Designing an antibody Fv against a Sporomusaceae phage tail assembly protein

The binder covers a patch of the target where short helices meet a hairpin and a connecting loop. The surface mixes acidic side chains with small hydrophobic ones. All structures and binding outcomes here come from computation, not measurement.

The target, a phage tail assembly protein from Sporomusaceae or possibly one domain of it, is: MKNQEGTASENQDTTTGNITIPFRKPFVFEGNKYTEIKLDLDKLTGKDVIDAEAEARAMGVRAIMLESAKAYQAIIAAKAAGVSVDLIQALPAKEFSSVTGEVQSFLLE

The starting Fv is: VH: EVQLVESGGGLVQPGKSLKLSCEASGFSISYASMHWVRQAPGRGLESVAYIELDGKPPKYADAVKGRFTVSRDNAKNLLFLQMNILKSEDTAMYYCARGGVPIHYWGQGTMVTVSS VL: DIQMTQSPSSLPASLGDRVTINCQASQDIETRLNWYQQKPGKAPKLLIYYTNKLADGVPSRFSGSGSGRDSSFTISSLESEDIGSYYCQQKFEALLTFGPGTKLEIK

Backbone model:
Amino acid sequence: MKNQEGTASENQDTTTGNITIPFRKPFVFEGNKYTEIKLDLDKLTGKDVIDAEAEARAMGVRAIMLESAKAYQAIIAAKAAGVSVDLIQALPAKEFSSVTGEVQSFLLE
Amino acid sequence: EVQLVESGGGLVQPGKSLKLSCEASGFSISYASMHWVRQAPGRGLESVAYIELDGKPPKYADAVKGRFTVSRDNAKNLLFLQMNILKSEDTAMYYCARGGVPIHYWGQGTMVTVSS
Amino acid sequence: DIQMTQSPSSLPASLGDRVTINCQASQDIETRLNWYQQKPGKAPKLLIYYTNKLADGVPSRFSGSGSGRDSSFTISSLESEDIGSYYCQQKFEALLTFGPGTKLEIK
């Protein structure tokens, strides 16, 4: 818990890495229907982060602050959700922004 | 840069087996969907197999179900296609392909010829 | 399985012509349709994704349109390097399906 804000939210500092992002509409990807995506960010290891950096660099990401690069954030989100990065990149823009925004907050906290 | 390189093709007799490999570089196949696609000489493209992530069942074209098995070795960044009980109609160029990002990456292909 | 059809199967055309290839899916696939070019002896090359978006490095004379079950691919002014086969491909289901192809030839 960052500061005391445990109000109507059940969010806790130690569980901020387990985030569910509901979709505005059902999203069909490769024959499967998704109404949400769950990010288990707390289960990621340093190896996952290092591997994501290498993958982002190989894909041409050149940002000095990778933690702010959307492509890097998408790779991390895919690892956290146990889905292909293809699914993350195919999300509608609002859902994609929500997903990558949560990853950014997690990495920069 | 992203690269895919297939290997393991060759001439084989009907009823025999062959294992194809695809080596990926520039990305981790552990979080990418991967495809095998084939093309018989002078014919169109035909999907063979699809594999997403560990723990999710692969999908196969009807023509190869029960005979072909797709698998991956995430630590070595390799995709495999085990082809059993080969038939002459399996003769084709076999490509591996990465799904995902709007640009599909394809290997150069490996030729499988099934002939007596 | 989603079945894909394409017309025409063979398309002879002259340099500078506007060329259109049509593709139909057996069910609504929204805009999840790709177009590929294949030169003899080469792997397929992605030209158009999500029905109407150009892949990187693809000339602006190529375009795509459509939605639902019906899509089309257009070359606004045919050039000699455009000879080859063209395939539509759905990406709505996990297992991809391709159209049967259109062989484009210069008269």

Numbering runs sequentially along each chain rather than by an antibody scheme. Binder residues are marked VH or VL, and unmarked residues are the target's. The patch takes in V28 to N32 on the hairpin, E55, I75, V85, D86 and Q89 on helices, and G82 to S84 in the loop. The starting Fv has no reliably modelled position on the target. Each step is made on the parent, the best design so far.

Step 1 is VH A32V, and its predicted binding outperforms the parent's. The Fv now adopts a defined pose, with this CDR-H1 valine at the fringe of S84 and V85. So light a contact hardly explains the gain, though the branched side chain may steady the loop. The change is kept.

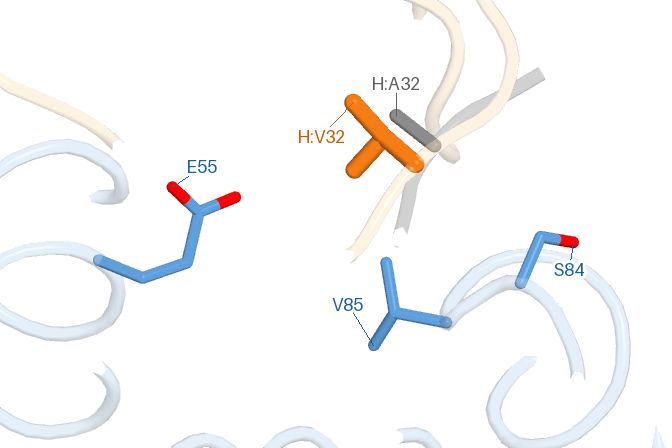
VH A32V near target E55, S84 and V85, with the old side chain gray, the new one orange and the target's residues blue. These views use one predicted model apiece and draw its polar contacts as dashes; the text follows the consensus of the predictions, so the two can differ.

Step 2 is VH P57R, and predicted binding strength is far lower than for the parent. The CDR-H2 proline has no consistent contact with the target, yet with arginine there the Fv cannot be placed reliably. No lost contact of the proline accounts for this. The parent stays.

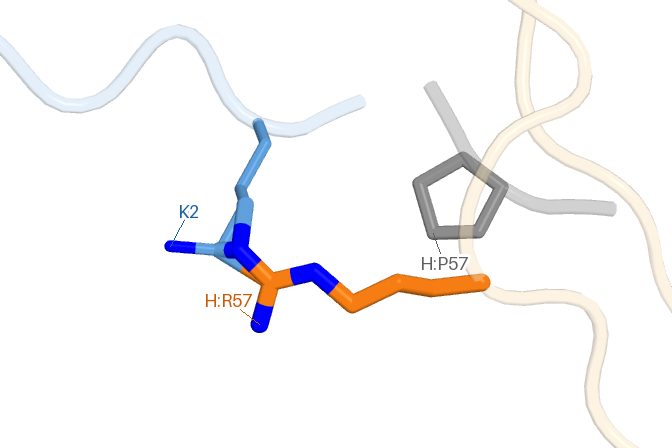
VH P57R, shown with target K2.

Step 3 evaluates VH G99R, which gives a much looser binder in the model. The CDR-H3 glycine just grazes D86, and the variant has no dependable pose. Arginine suits an aspartate in charge, but there may be no room for so long a side chain. It is dropped.

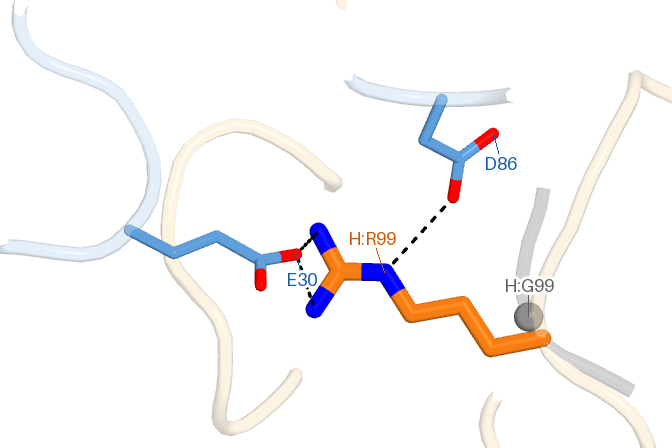
VH G99R near target E30 and D86.

Step 4 is VH Y31R/S33Y, and according to the prediction it binds far worse than the parent. In CDR-H1, VH Y31 lies against E55, I75 and K79 and makes a backbone-to-backbone hydrogen bond with V85, while VH S33 brushes S84 and D86. The variant has no settled pose. Removing the ring or crowding the serine's site could each be responsible, and neither change is kept.

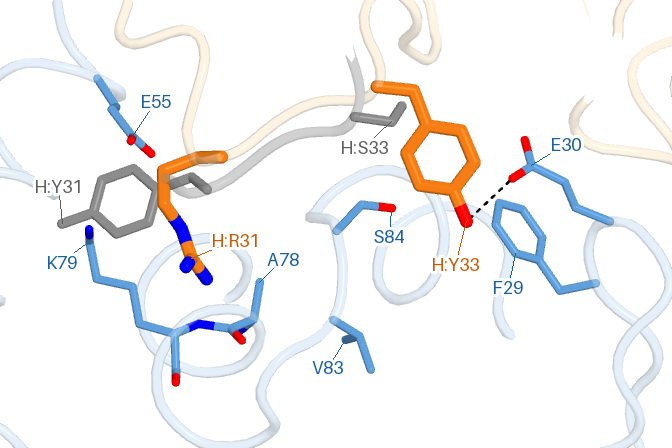
VH Y31R/S33Y among target residues including E30, E55, K79 and S84.

Step 5 is VH Y31H, and the modelled interface binds worse. Histidine rests against K79 and hydrogen-bonds to it, but the tyrosine's packing with E55 and I75 and its backbone bond to V85 are gone. The smaller, more polar ring apparently covers this helical surface less well. Tyrosine stays.

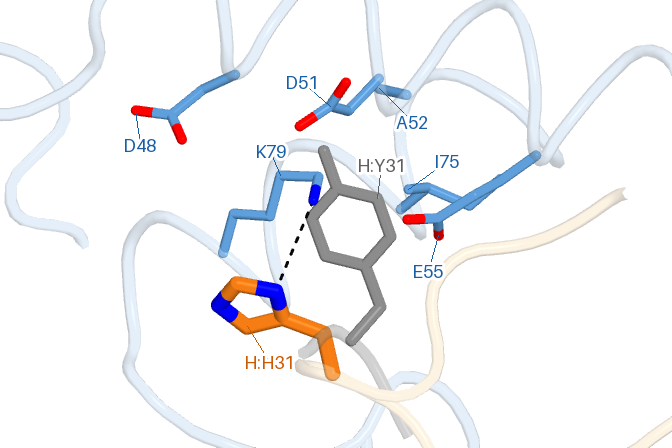
VH Y31H beside target E55, I75 and K79.

Step 6, VH S30R/VL K91R, badly hurts predicted binding. VH S30 has no regular target contact, whereas VL K91 in CDR-L3 forms a salt bridge with E30. The variant loses its defined pose. Arginine keeps the lysine's charge but differs in reach and shape, which may matter, although the VH change could equally be at fault. Both are discarded.

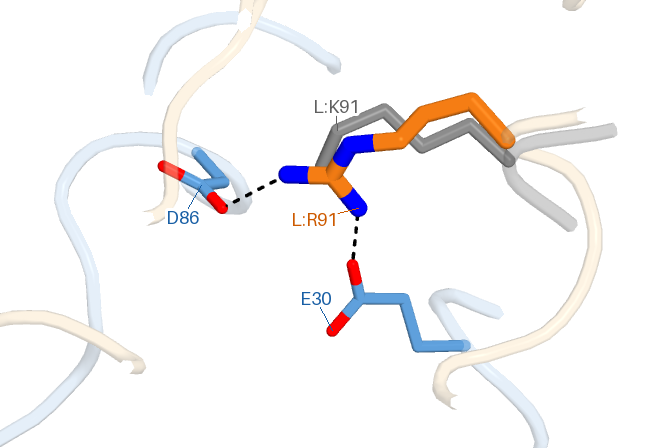
VL K91R near target E30 and D86.

Step 7 is VH F27R/VL A94L, whose predicted binding falls far short of the parent's. VH F27 skims E55 and A58, and VL A94 sits against E30. No reliable pose remains. The phenylalanine may support the fold of CDR-H1, and leucine may crowd E30, but the two effects cannot be separated. The parent stays.

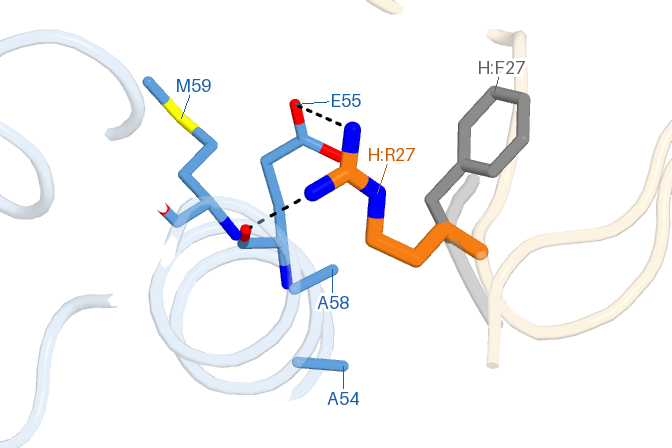
VH F27R near target E55, A58 and M59.

Step 8 is VH R98H/VL R32Y, and computed binding strength is lower than for the parent. VH R98 in CDR-H3 lightly touches M59 and V85, while the histidine only grazes D86. VL R32 in CDR-L1 donates a hydrogen bond to the V28 backbone, which the tyrosine trades for faint contact with F27 and V28. VH Y31 also comes away from I75. The cost cannot be assigned to either change, and both are dropped.

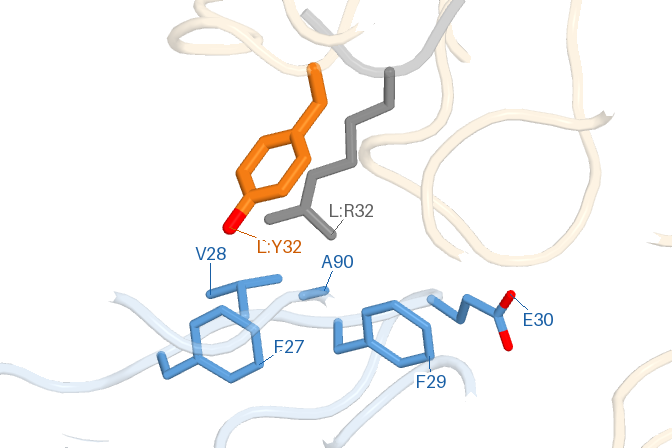
VL R32Y beside target F27, V28 and E30.

Step 9 evaluates VH G100R, and the result is a far looser predicted binder. The backbone of this CDR-H3 glycine hydrogen-bonds to D86, and with arginine the Fv has no trustworthy placement. A backbone that comes this close to the target probably leaves little space for a large side chain. Glycine stays.

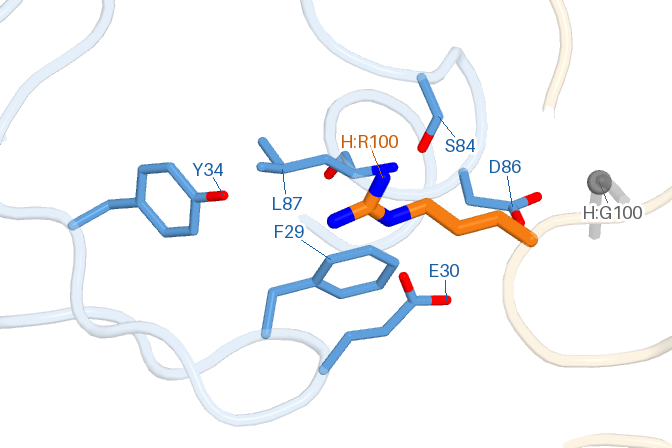
VH G100R laid onto the parent's pose, near target E30, S84 and D86.

Step 10 is VH L53M/R98L, which is predicted to bind much worse than the parent. VH L53 in CDR-H2 nestles against G82 and V83, and VH R98 is at the edge of M59 and V85. The pose becomes uncertain. Methionine is greasy like leucine but more flexible, and the second change removes a positive charge near an acidic surface. Either could matter, and neither is kept.

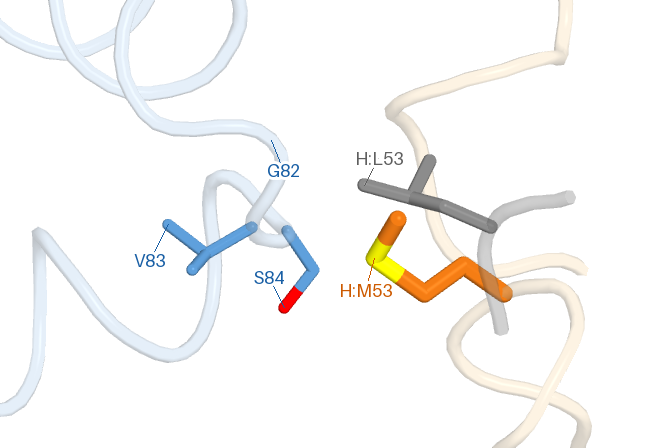
VH L53M beside target G82, V83 and S84.

Step 11 is VH K56W, and the modelled interface binds far worse. The CDR-H2 lysine makes only glancing contact with Y34, G82 and V83, and the tryptophan variant has no defined pose. A rigid, bulky ring may not fit where a flexible lysine can bend away. The parent stays.

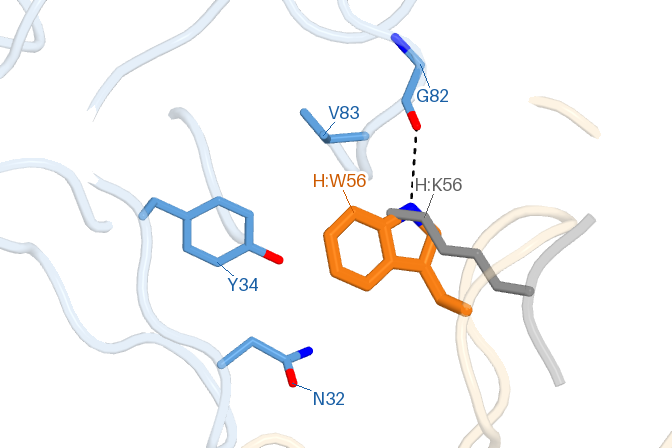
VH K56W near target N32, Y34, G82 and V83.

Step 12, VL R32I, helps predicted binding. The arginine's hydrogen bond to the V28 backbone gives way to a light touch between isoleucine and V28. Elsewhere, the VH G100 backbone gains a hydrogen bond to E30 and VL K91 packs against E30, while VH L53 leaves G82. A compact hydrophobic side chain suits a valine neighbor and may let the Fv sit more comfortably on the hairpin. The change is carried forward.

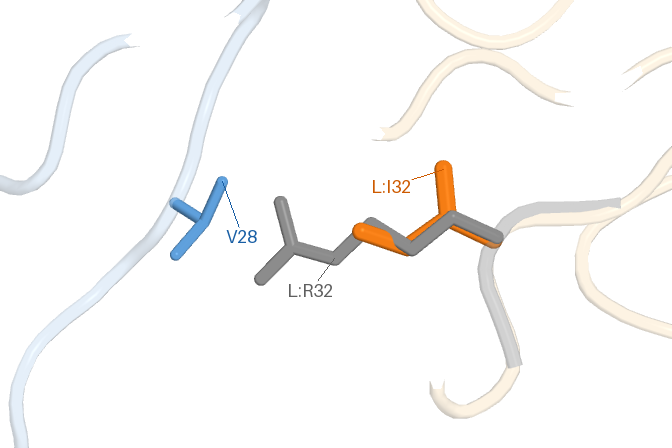
VL R32I beside target V28, with the old binder laid onto the new pose.

Step 13 is VH R98V, and its predicted binding underperforms the parent's by a wide margin. In this parent, VH R98 forms a salt bridge with D86. Valine has neither the charge nor the reach for it, and no reliable pose survives. As a lone change, this is good evidence that the arginine matters, and it stays.

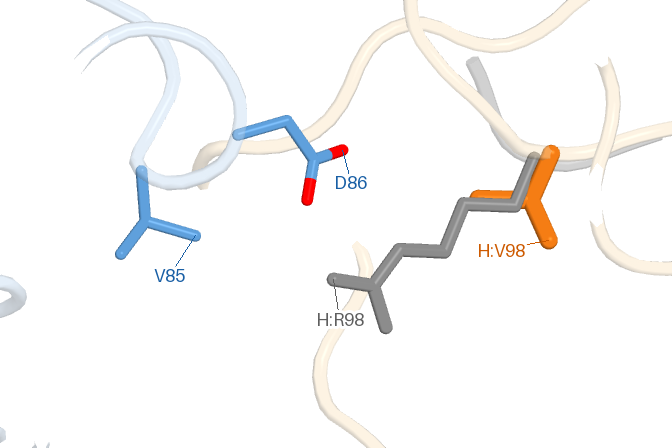
VH R98V laid onto the parent's pose, near target V85 and D86.

Step 14 is VH S28T/R98N, and predicted binding strength is far below the parent's. The VH S28 backbone hydrogen-bonds to E55, and VH R98 pairs with D86. The variant cannot be placed with confidence. Losing the salt bridge to a short, neutral asparagine may be enough, judging by step 13, so the threonine's effect is unknown. Both are dropped.

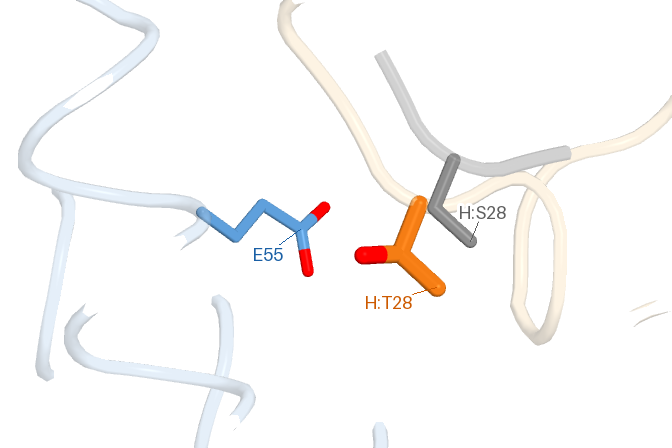
VH S28T beside target E55.

Step 15 evaluates VH P57R/G99T, which gives a tighter binder in the model. VH position 57 has no consistent target contact before or after, and the threonine gives up the glycine's faint contacts with E30 and D86. VL A94 comes to rest on E30, while the contacts gained there in step 12 disappear. These shifts do not clearly explain the gain. VH P57R fared badly in step 2, so its effect seems to depend on the accompanying threonine or the changed parent. Both changes are kept.

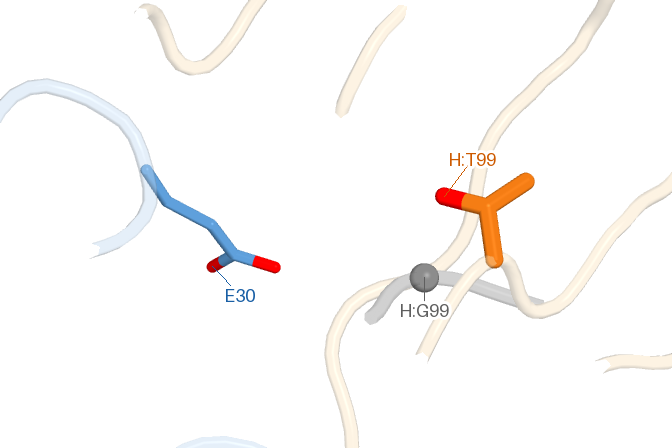
VH G99T near target E30.

Step 16 is VH P58I/I103T, and according to the prediction it binds better than the parent. VH position 58 stays out of steady contact. In CDR-H3, an isoleucine that only brushes M59 and Q89 becomes a threonine hydrogen-bonded to Q89, a sensible match of hydroxyl to amide. VH R57 now hydrogen-bonds to the E30 backbone, perhaps because replacing the neighboring proline frees the loop, though VH E52 also moves near the like charge of E30. Neither change can be credited alone, and both are kept.

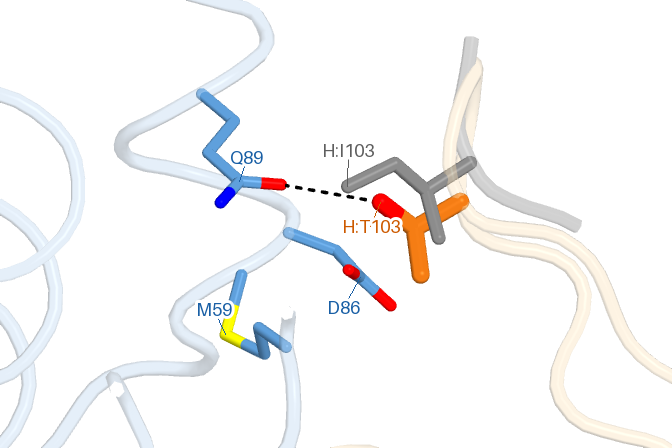
VH P58I/I103T is represented by VH I103T, near target M59, D86 and Q89.

Step 17 is VH I29L, and the modelled interface binds about as well as the parent's. Neither side chain has a lasting contact with the target, which fits a conservative swap having little effect. The parent stays.

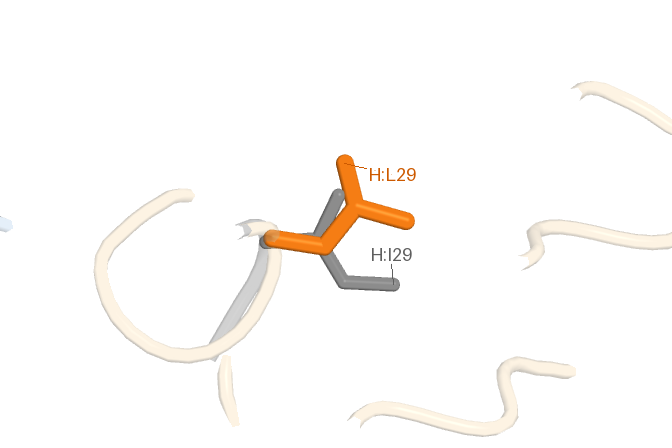
VH I29L, with no target residue close enough to draw.

Step 18, VH I29L/H104Q, is roughly neutral for predicted binding. Neither position contacts the target consistently, before or after. VH V2 gains packing with M59, while the hydrogen bond from VH T103 to Q89 and the salt bridge from VL K91 to E30 are lost. The gain may offset the losses, or those two bonds may contribute little individually. Neither change is adopted.

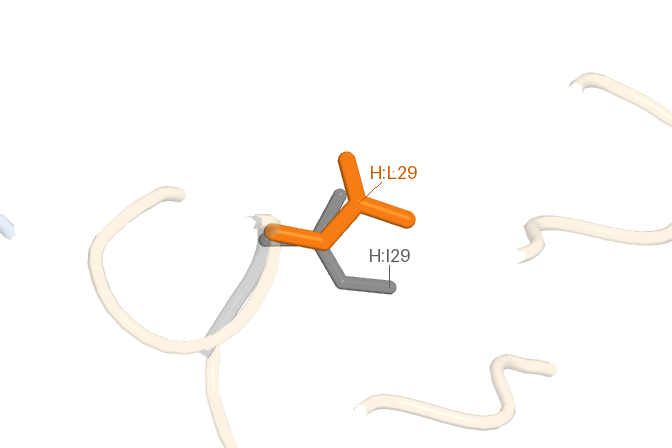
VH I29L, shown without target residues because none lies nearby.

The best design is the one from step 16, carrying VH A32V/P57R/P58I/G99T/I103T and VL R32I. It has a confidently modelled interface and is predicted to bind far better than the starting Fv.

Its sequence is: VH: EVQLVESGGGLVQPGKSLKLSCEASGFSISYVSMHWVRQAPGRGLESVAYIELDGKRIKYADAVKGRFTVSRDNAKNLLFLQMNILKSEDTAMYYCARTGVPTHYWGQGTMVTVSS VL: DIQMTQSPSSLPASLGDRVTINCQASQDIETILNWYQQKPGKAPKLLIYYTNKLADGVPSRFSGSGSGRDSSFTISSLESEDIGSYYCQQKFEALLTFGPGTKLEIK

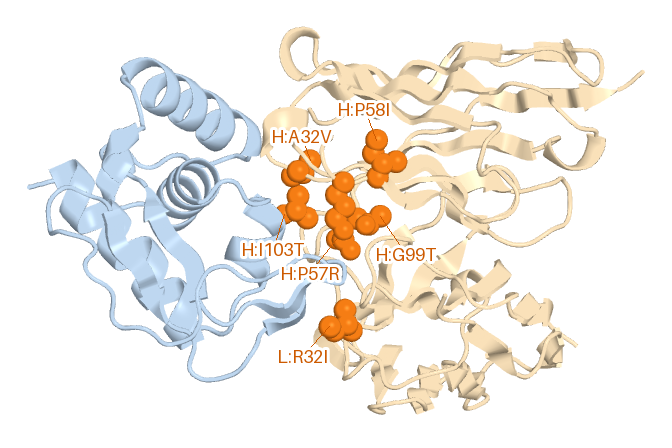
The final complex, with the target pale blue, the binder pale orange and side chains that differ from the start as orange spheres.

The predictions favor a binder that meets the target's acidic residues with well-placed polar partners. D86 calls for a long, positive side chain at VH R98, since every variant replacing it scores as a weaker predicted binder. E30 takes hydrogen bonds from VH S33 and Y50, a salt bridge from VL K91, packing from VH Y50 and VL A94, and a backbone bond from VH R57. The nearby VH E52 is a possible source of repulsion that remains untested. E55 bonds to the VH S28 backbone, and Q89 to the hydroxyl of VH T103.

Between these sites, the predictions favor fitted hydrophobic contacts. The tyrosine ring of VH Y31 covers E55, I75 and V85, with its backbone bonded to V85, and VH L53 covers V83. VL I32 and F92 lie against V28, with the VL F92 backbone bonded to G31. Valine is preferred to alanine at VH position 32.

The models argue against replacing VH Y31 or R98, and against bulky residues at close approaches, such as arginine at VH 99 or 100 or tryptophan at VH 56. Positive charge alone is not rewarded on this acidic patch, and seems to help only where the loop can accommodate it and bring it to a partner.